A serine at the start of a helix, where acyl carrier proteins typically bear their phosphopantetheine arm, marked the site on this Paenibacillus acyl carrier protein. The binder was a nanobody. All structures and binding effects described here came from computation, not experiment.

Target sequence: MELSKENIKQLISNVIEVTGEEGADTPLVIGDDVPLDTLGLDSMSFIRLILAIEQAFGIEFADEALMMENFETVNKIVEHVAKVTMVQPSP

Starting nanobody: QVQLQESGGGLVQAGGSLRLSCAASGSTVRLWIMGWYRQAPGKQRELVAHSVQGLMTEYADSVKGRFTISRDNAKNTVYLQMNSLKPEDTAVYYCNAQSFGAGGLRTEYWGQGTQVTVSS

Folding the sequences together gives this model.
């Protein structure tokens, strides 16, 4: 998956949809700097999001990067995915 | 197949400390829910602490401030530091591991348990 704010927002929307809160046809506007916990994501949903990101981009975050503050917003998620995909050699 | 081996239990006086260890083998437990449960004689097994690395940590109210869960991924091991022990903490302590995928599927494993006895 290509790294973009829109692709990250799609992964977030997929996690929200699995919880059964909003359907896929419901327009969800996710601000780039809006704390994601204000959208109703609990800690288990955040873990599911992190796993979905790792699967979608074919990456593993370093142990020290696995902190809730790194995944608080769309912009922070993009930043930390970019660090993994741009700093480490691509296959 | 995942196996969990607890160690570090024993007899300790009230106010003392113990550190329990749970070594996992058969798979890495990265991003698994790792936890400690305890069961006193005649009681139901109850959650003591569980965590997913630096992302989630929850403690039973009865142990908050006294017990600390931690892990060392290089050793594939989770720990429970138990301070200010009380006779009420006397129980068999079990390590628990739950795999957790993006789709929510879980596989659960239990250790054999280690006895902790706190004398007054």
């Amino acid at each position: 998956m290509e790294l973009s704010k829109e692709n990250i927002k799609q992964l977030i929307s997929n996690v929200i949809e699995v919880t059964g809160e909003e359907g896929a046809d419901t327009p969800l506007v996710i601000g780039d700097d809006v704390p994601l916990d204000t959208l109703g994501l609990d800690s288990m949903s955040f873990i599911r999001l992190i796993l979905a990101i790792e699967q979608a981009f074919g990456i593993e975050f370093a142990d020290e990067a696995l902190m809730m503050e790194n995944f608080e917003t769309v912009n922070k998620i993009v930043e930390h995915v970019a660090k993994v995909t741009m700093v480490q050699p691509s296959p | 197949q995942v196996q969990l081996q607890e160690s570090g239990g024993g007899l300790v006086q009230a106010g003392g400390s113990l550190r329990l260890s749970c070594a996992a083998s058969g798979s890495t437990v990265r991003l698994w829910i790792m936890g400690w449960y305890r069961q006193a004689p005649g009681k139901q097994r109850e959650l003591v602490a569980h965590s997913v690395q630096g992302l989630m940590t929850e403690y039973a109210d009865s142990v908050k401030g006294r017990f600390t869960i931690s892990r060392d991924n290089a050793k594939n091991t989770v720990y429970l530091q138990m301070n200010s022990l009380k006779p009420e903490d006397t129980a068999v302590y079990y390590c628990n591991a739950q795999s957790f995928g993006a789709g929510g599927l879980r596989t659960e494993y239990w250790g054999q348990g280690t006895q902790v006895t706190v004398s007054s």

In the starting model, binder Leu31, Ile33, Val52, Leu55 and Phe100 covered a hydrophobic patch that included target Met44, Ile47, Ile50, Leu51 and Leu66. Beside it, binder Arg30 formed a salt bridge with target Glu54. Each step altered the template, meaning the best design so far, and was compared with it.

Step 1 combined L31T, I33F and L55V, and the variant ranked far lower. Binder Leu31 and Ile33 in CDR1 had touched target Leu51, Leu66 and Met44, while Leu55 in CDR2 had reached Ile47, Ile50 and Leu66 through Met68. Shortening the leucines may have weakened this packing, but the variant could not be placed reliably.

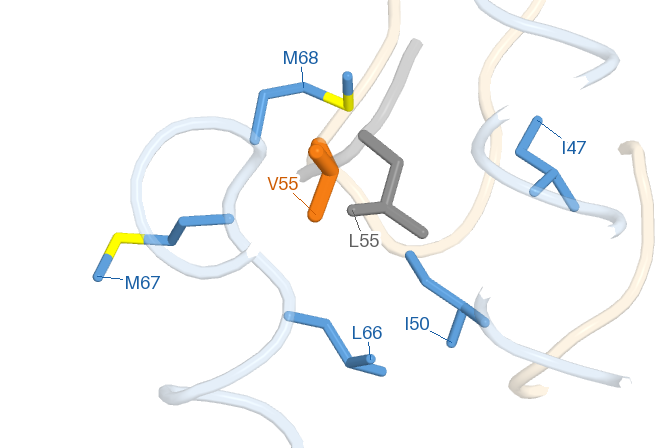
L55V is overlaid on the earlier pose, with the old side chain gray, the new one orange, and target Ile47, Ile50, Leu66, Met67 and Met68 blue. Each close-up shows one of several predicted models, with close polar atoms joined by dashes; the discussion ignores those that don't recur across predictions.

Step 2, G54L with A102V, left the ranking essentially unchanged, and the template was kept. Binder Leu54 gained contact with target Met67 and a backbone hydrogen bond to Leu66. Binder Val102 met target Leu51 but gave up alanine's backbone hydrogen bond to Arg48. Gains and losses may have cancelled.

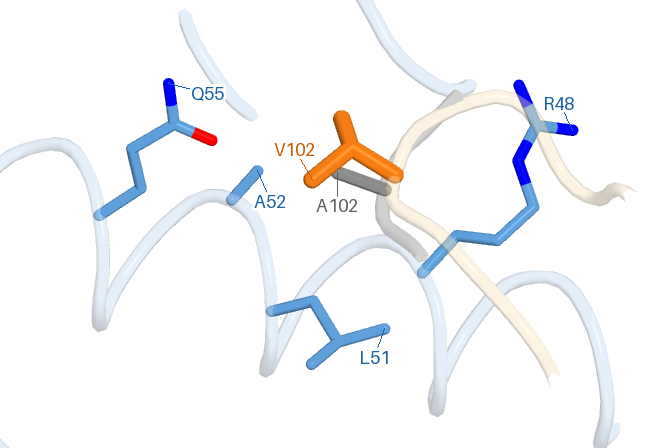
A102V is shown with target Arg48, Leu51, Ala52 and Gln55.

In step 3, Q53L and G103S had a negative predicted effect. Binder Gln53 had rested against target Asp63 and Leu66, whereas Gly103 had no lasting partner. Without a dependable model of the new complex, the cause remained unclear.

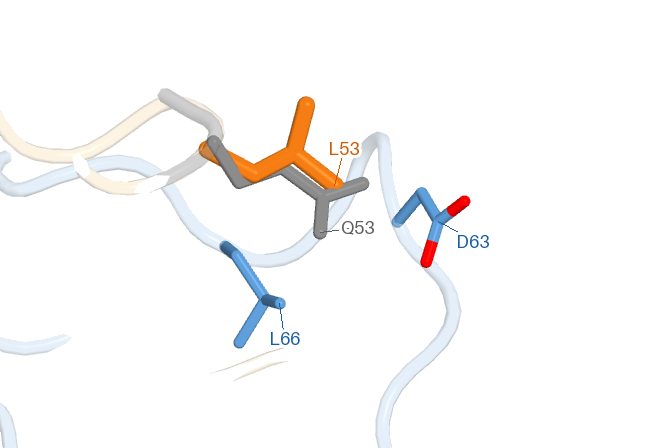
Q53L is shown with target Asp63 and Leu66.

Step 4 paired Q53L with G54L, and the modelled interface improved. Binder Leu53 stayed against target Leu66, while Leu54 added the backbone hydrogen bond to that residue and packing against Met67. The nanobody shifted, bringing its Trp32 onto target Ile47, Ile50 and Leu51 as its Leu31 withdrew. Neither change had produced a gain in its earlier pairing, so the leucines may have cooperated. Both entered the template.

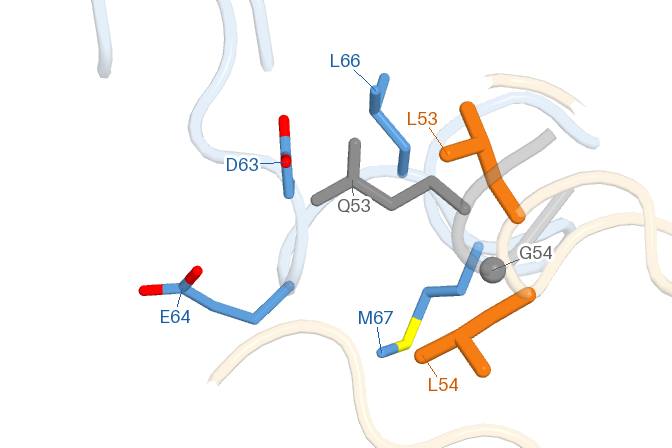
G54L and Q53L are shown with target Asp63, Glu64, Leu66 and Met67.

Step 5, R30Y with W32K, was computed to be strongly unfavorable. Binder Arg30 had formed salt bridges with target Glu54, Glu60 and Asp63, and Trp32 had covered hydrophobic side chains. No trustworthy pose emerged, but removing a positive charge from the acids and placing one on a nonpolar patch were both plausible costs.

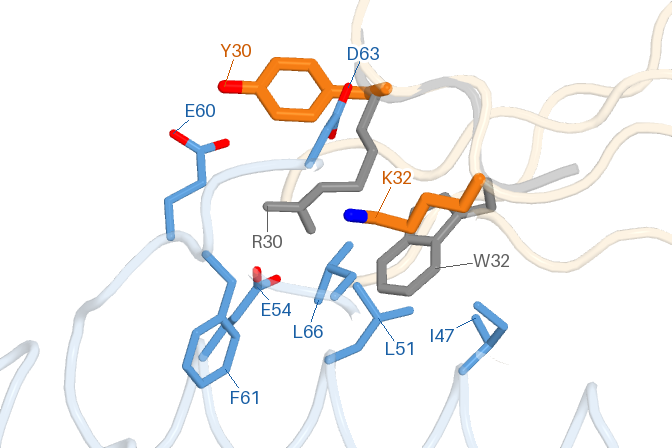
R30Y and W32K are shown with target Ile47, Leu51, Glu54, Glu60 and Asp63.

With E58K, L105I and T107Y, step 6 ranked far lower. Binder Glu58 had hydrogen-bonded to target Ser43, while the two CDR3 residues had no persistent contacts. The charge reversal was therefore a suspect, although it was not tested alone and the variant's placement was uncertain.

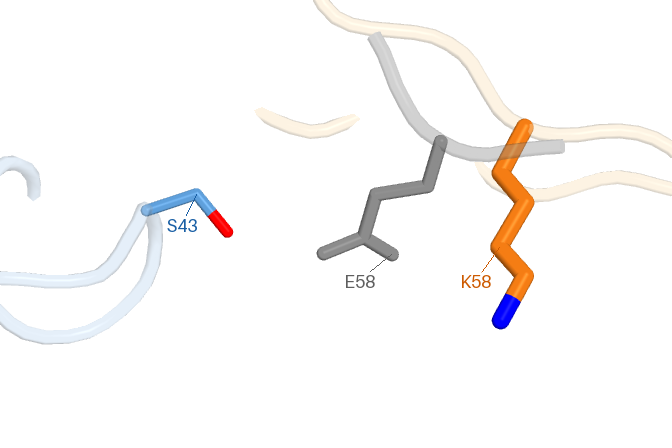
E58K is shown with target Ser43.

Step 7 introduced L53M and G103S, and the predicted effect was positive. Binder Met53 reached target Asp63 as well as Leu66, and neighboring Leu54 gained contact with target Glu64. Binder Ser103 found no regular partner. The longer, flexible methionine may have fitted this edge better, though an indirect effect of the serine remained possible. Both changes were carried forward.

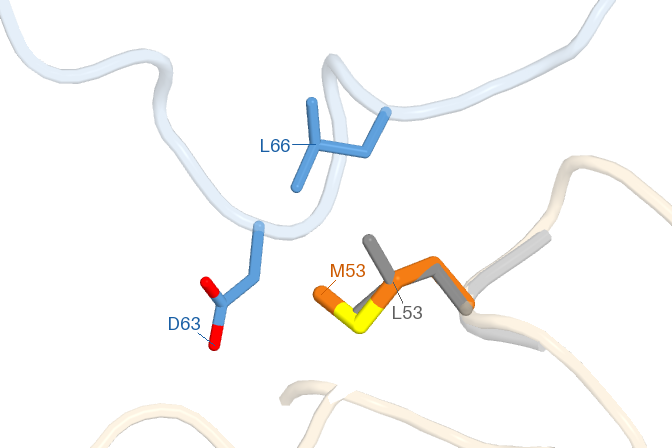
L53M is shown with target Asp63 and Leu66.

After I33N and M53V in step 8, the modelled interface deteriorated sharply. Binder residue 33 moved from target Ile47 to Met44, and residue 53 exchanged Asp63 for Ile47. The pose shifted, with binder Leu31 replacing Trp32 against target Ile50 and Leu51. Polar asparagine probably suited this hydrophobic surface poorly, and the shorter valine may have contributed.

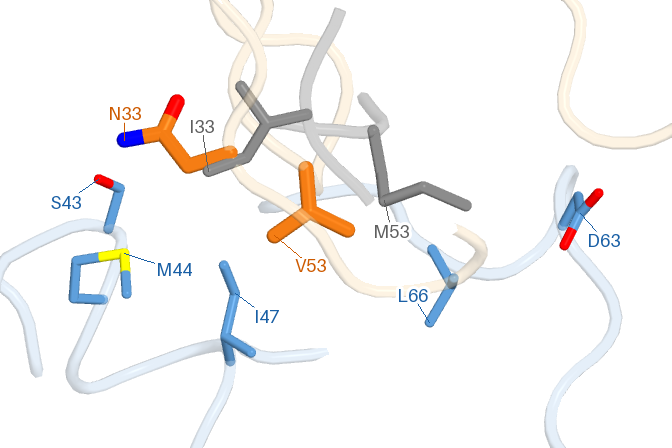
M53V and I33N are shown with target Met44, Ile47, Asp63 and Leu66.

Step 9 made the changes L54I and L55I and ranked far below the template. The binder's two leucines had together contacted target Ile50, Glu64, Leu66 through Met68, and Phe71. Isoleucine is similarly hydrophobic but branches nearer the backbone, so shape probably mattered, although no reliable pose showed how.

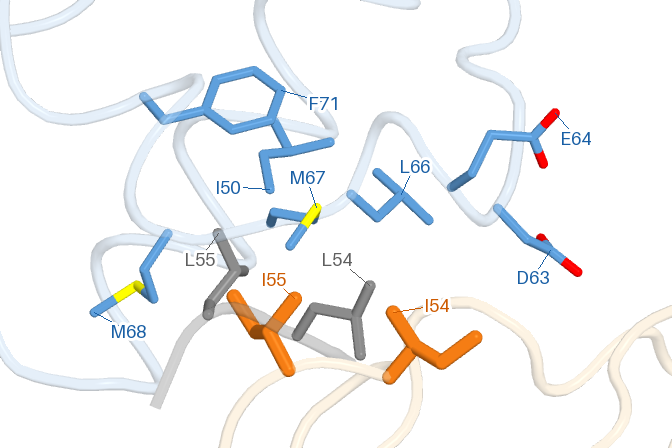
L55I and L54I are shown with target Ile50, Glu64, Leu66, Met67, Met68 and Phe71.

In step 10, W32I and L54Y were computed to be unfavorable. Binder Tyr54 preserved leucine's contacts, but Ile32 held only target Ile47, where tryptophan had also covered Ile50, Leu51 and Leu66. Binder Arg30 also lost its salt bridge to target Glu60. The smaller side chain at position 32 seemed the likelier cause.

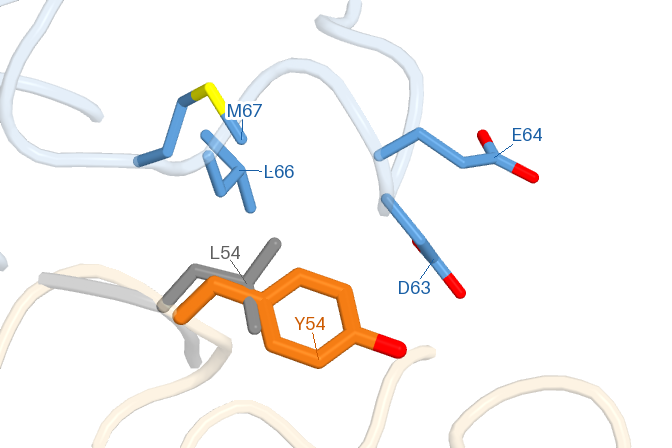
L54Y is shown with target Asp63, Glu64, Leu66 and Met67.

Step 11 combined V52A, L54A and L55Q, with a strongly negative predicted effect. The original binder residues had covered a surface running from target Ser43 and Ile47 to Met67 and Phe71, which their replacements only grazed. Small or polar side chains apparently could not maintain this CDR2 packing.

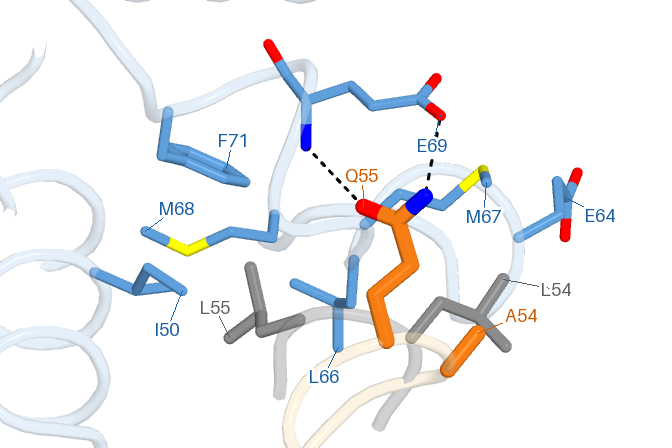
L55Q and L54A are shown with target Ile50, Glu64, Leu66, Met67 and Phe71.

Step 12, comprising R30Y, W32F and L54P, ranked much lower. It removed the binder's charge facing target Glu54 and Glu60, shrank the ring over Ile47, and put proline, which lacks an amide hydrogen, where the backbone had bonded to target Leu66. Any of these could have mattered, and the complex could not be modelled with confidence.

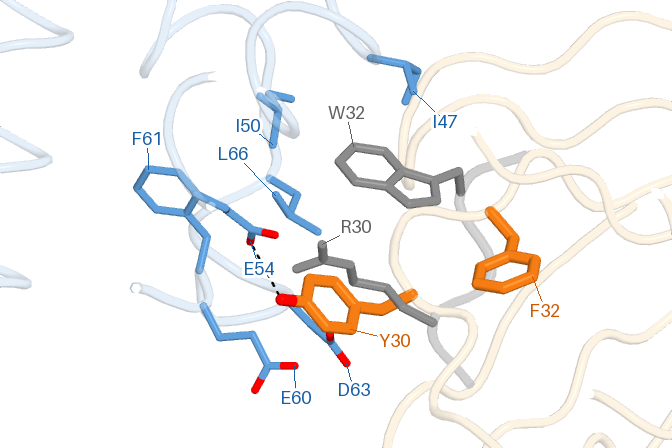
R30Y and W32F are shown with target Ile47, Ile50, Glu54, Glu60 and Leu66.

Step 13 brought V52I, M53L and G101T, and the design ranked higher. Binder Leu53 lay against target Phe46, Ile47 and Leu66, while binder Ile52 touched Ser43 and Thr101 only brushed Arg48 and Leu51. The pose shifted, and binder Leu31 took over target Ile50 and Leu51 from Trp32. That exchange had also accompanied the loss in step 8, so the hydrophobic seating of Leu53 was a more plausible, though unproven, explanation. All three changes joined the template.

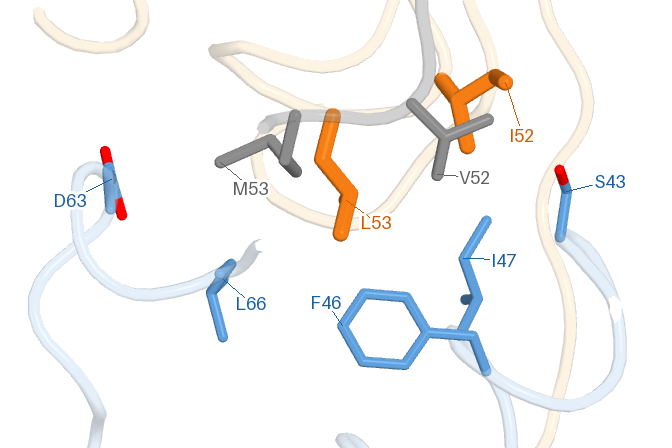
M53L and V52I are shown with target Ser43, Phe46, Ile47, Asp63 and Leu66.

With I52S and L55I in step 14, the modelled interface deteriorated greatly. Binder Ile52 had met target Ser43, and Leu55 had met Glu64 and Met67. Both replacements made only glancing contact, and binder Leu54 lost target Asp63 and Glu64, suggesting that the disturbance spread along the loop.

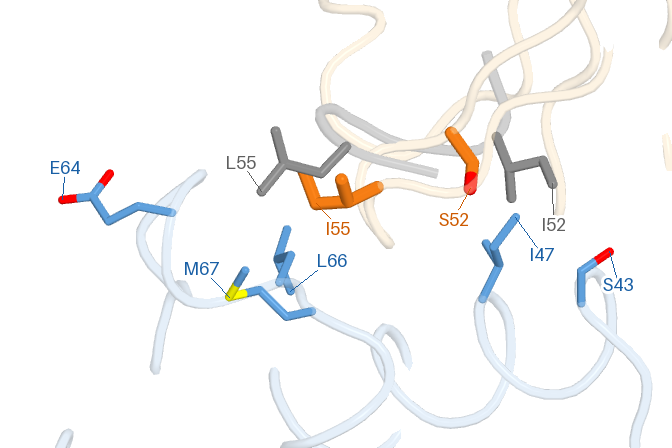
L55I and I52S are shown with target Ser43, Ile47, Glu64 and Met67.

Step 15, I33F with L53Y, was computed to be highly unfavorable. Binder Phe33 added contact with target Met44, but Tyr53 left Phe46 and Ile47 for Asp63, keeping Leu66. Binder Leu54 and Leu55 both lost target Glu64. The aromatic rings may have been too bulky for the existing fit.

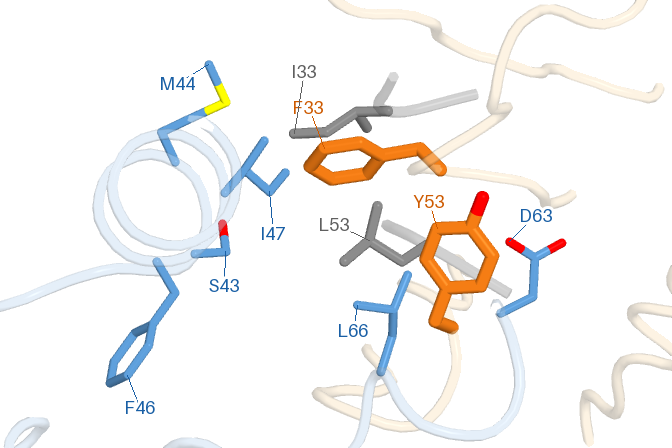
L53Y and I33F are shown with target Met44, Phe46, Ile47, Asp63 and Leu66.

For L54P, F100Y and R106G in step 16, the predicted effect was strongly negative. Binder Leu54 had contacted target Asp63 and Glu64, Phe100 had covered Met44 and Ile47, and Arg106 had no stable partner. Proline may have distorted CDR2, or tyrosine's hydroxyl may have suited the nonpolar patch poorly, but the pose was too uncertain to tell.

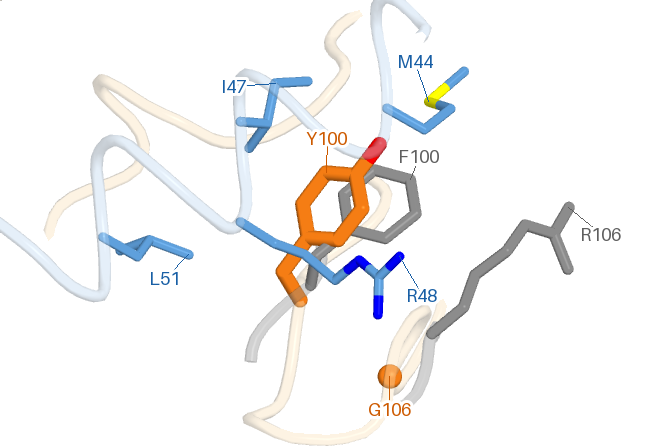
F100Y and R106G are shown with target Met44, Ile47, Arg48 and Leu51.

The best design came from step 13 and carried V52I, Q53L, G54L, G101T and G103S. It ranked far higher than the start, with moderate confidence in its predicted interface.

Final nanobody: QVQLQESGGGLVQAGGSLRLSCAASGSTVRLWIMGWYRQAPGKQRELVAHSILLLMTEYADSVKGRFTISRDNAKNTVYLQMNSLKPEDTAVYYCNAQSFTASGLRTEYWGQGTQVTVSS

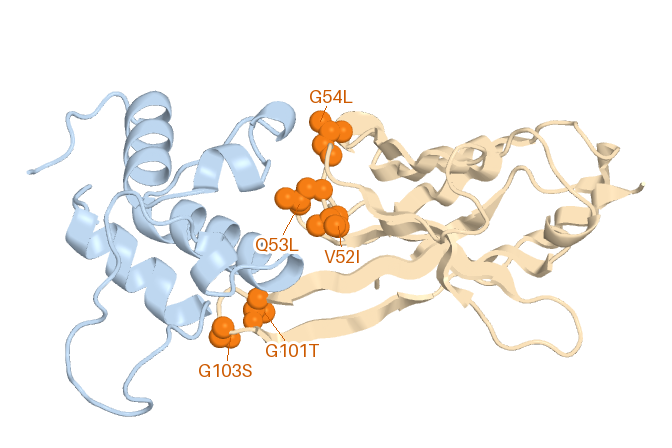
The final complex is shown with the target pale blue, the binder pale orange, and side chains that differ from the start as orange spheres.

Against this target, the predictions favored a binder with an aliphatic CDR2: Ile52 beside target Ser43, Leu53 against Phe46, Ile47 and Leu66, and leucines at 54 and 55 along Asp63, Glu64 and Met67. Binder Leu31, Ile33, Met56 and Phe100 completed the hydrophobic cover. At its edges, binder Arg30 supplied positive charge to target Glu54, Glu60 and Asp63, binder Asn73 hydrogen-bonded to Asp63, and the backbone of binder Ala102 and Ser103 bonded to target Arg48.

The predictions disfavored variants that lost Arg30, put polar side chains at binder positions 32, 33, 52 or 55, replaced Leu55 with valine or isoleucine, or placed proline at 54. Because changes always came in groups, these cautions remained inferences, but they suggested that hydrophobic side chains also needed a shape that fitted.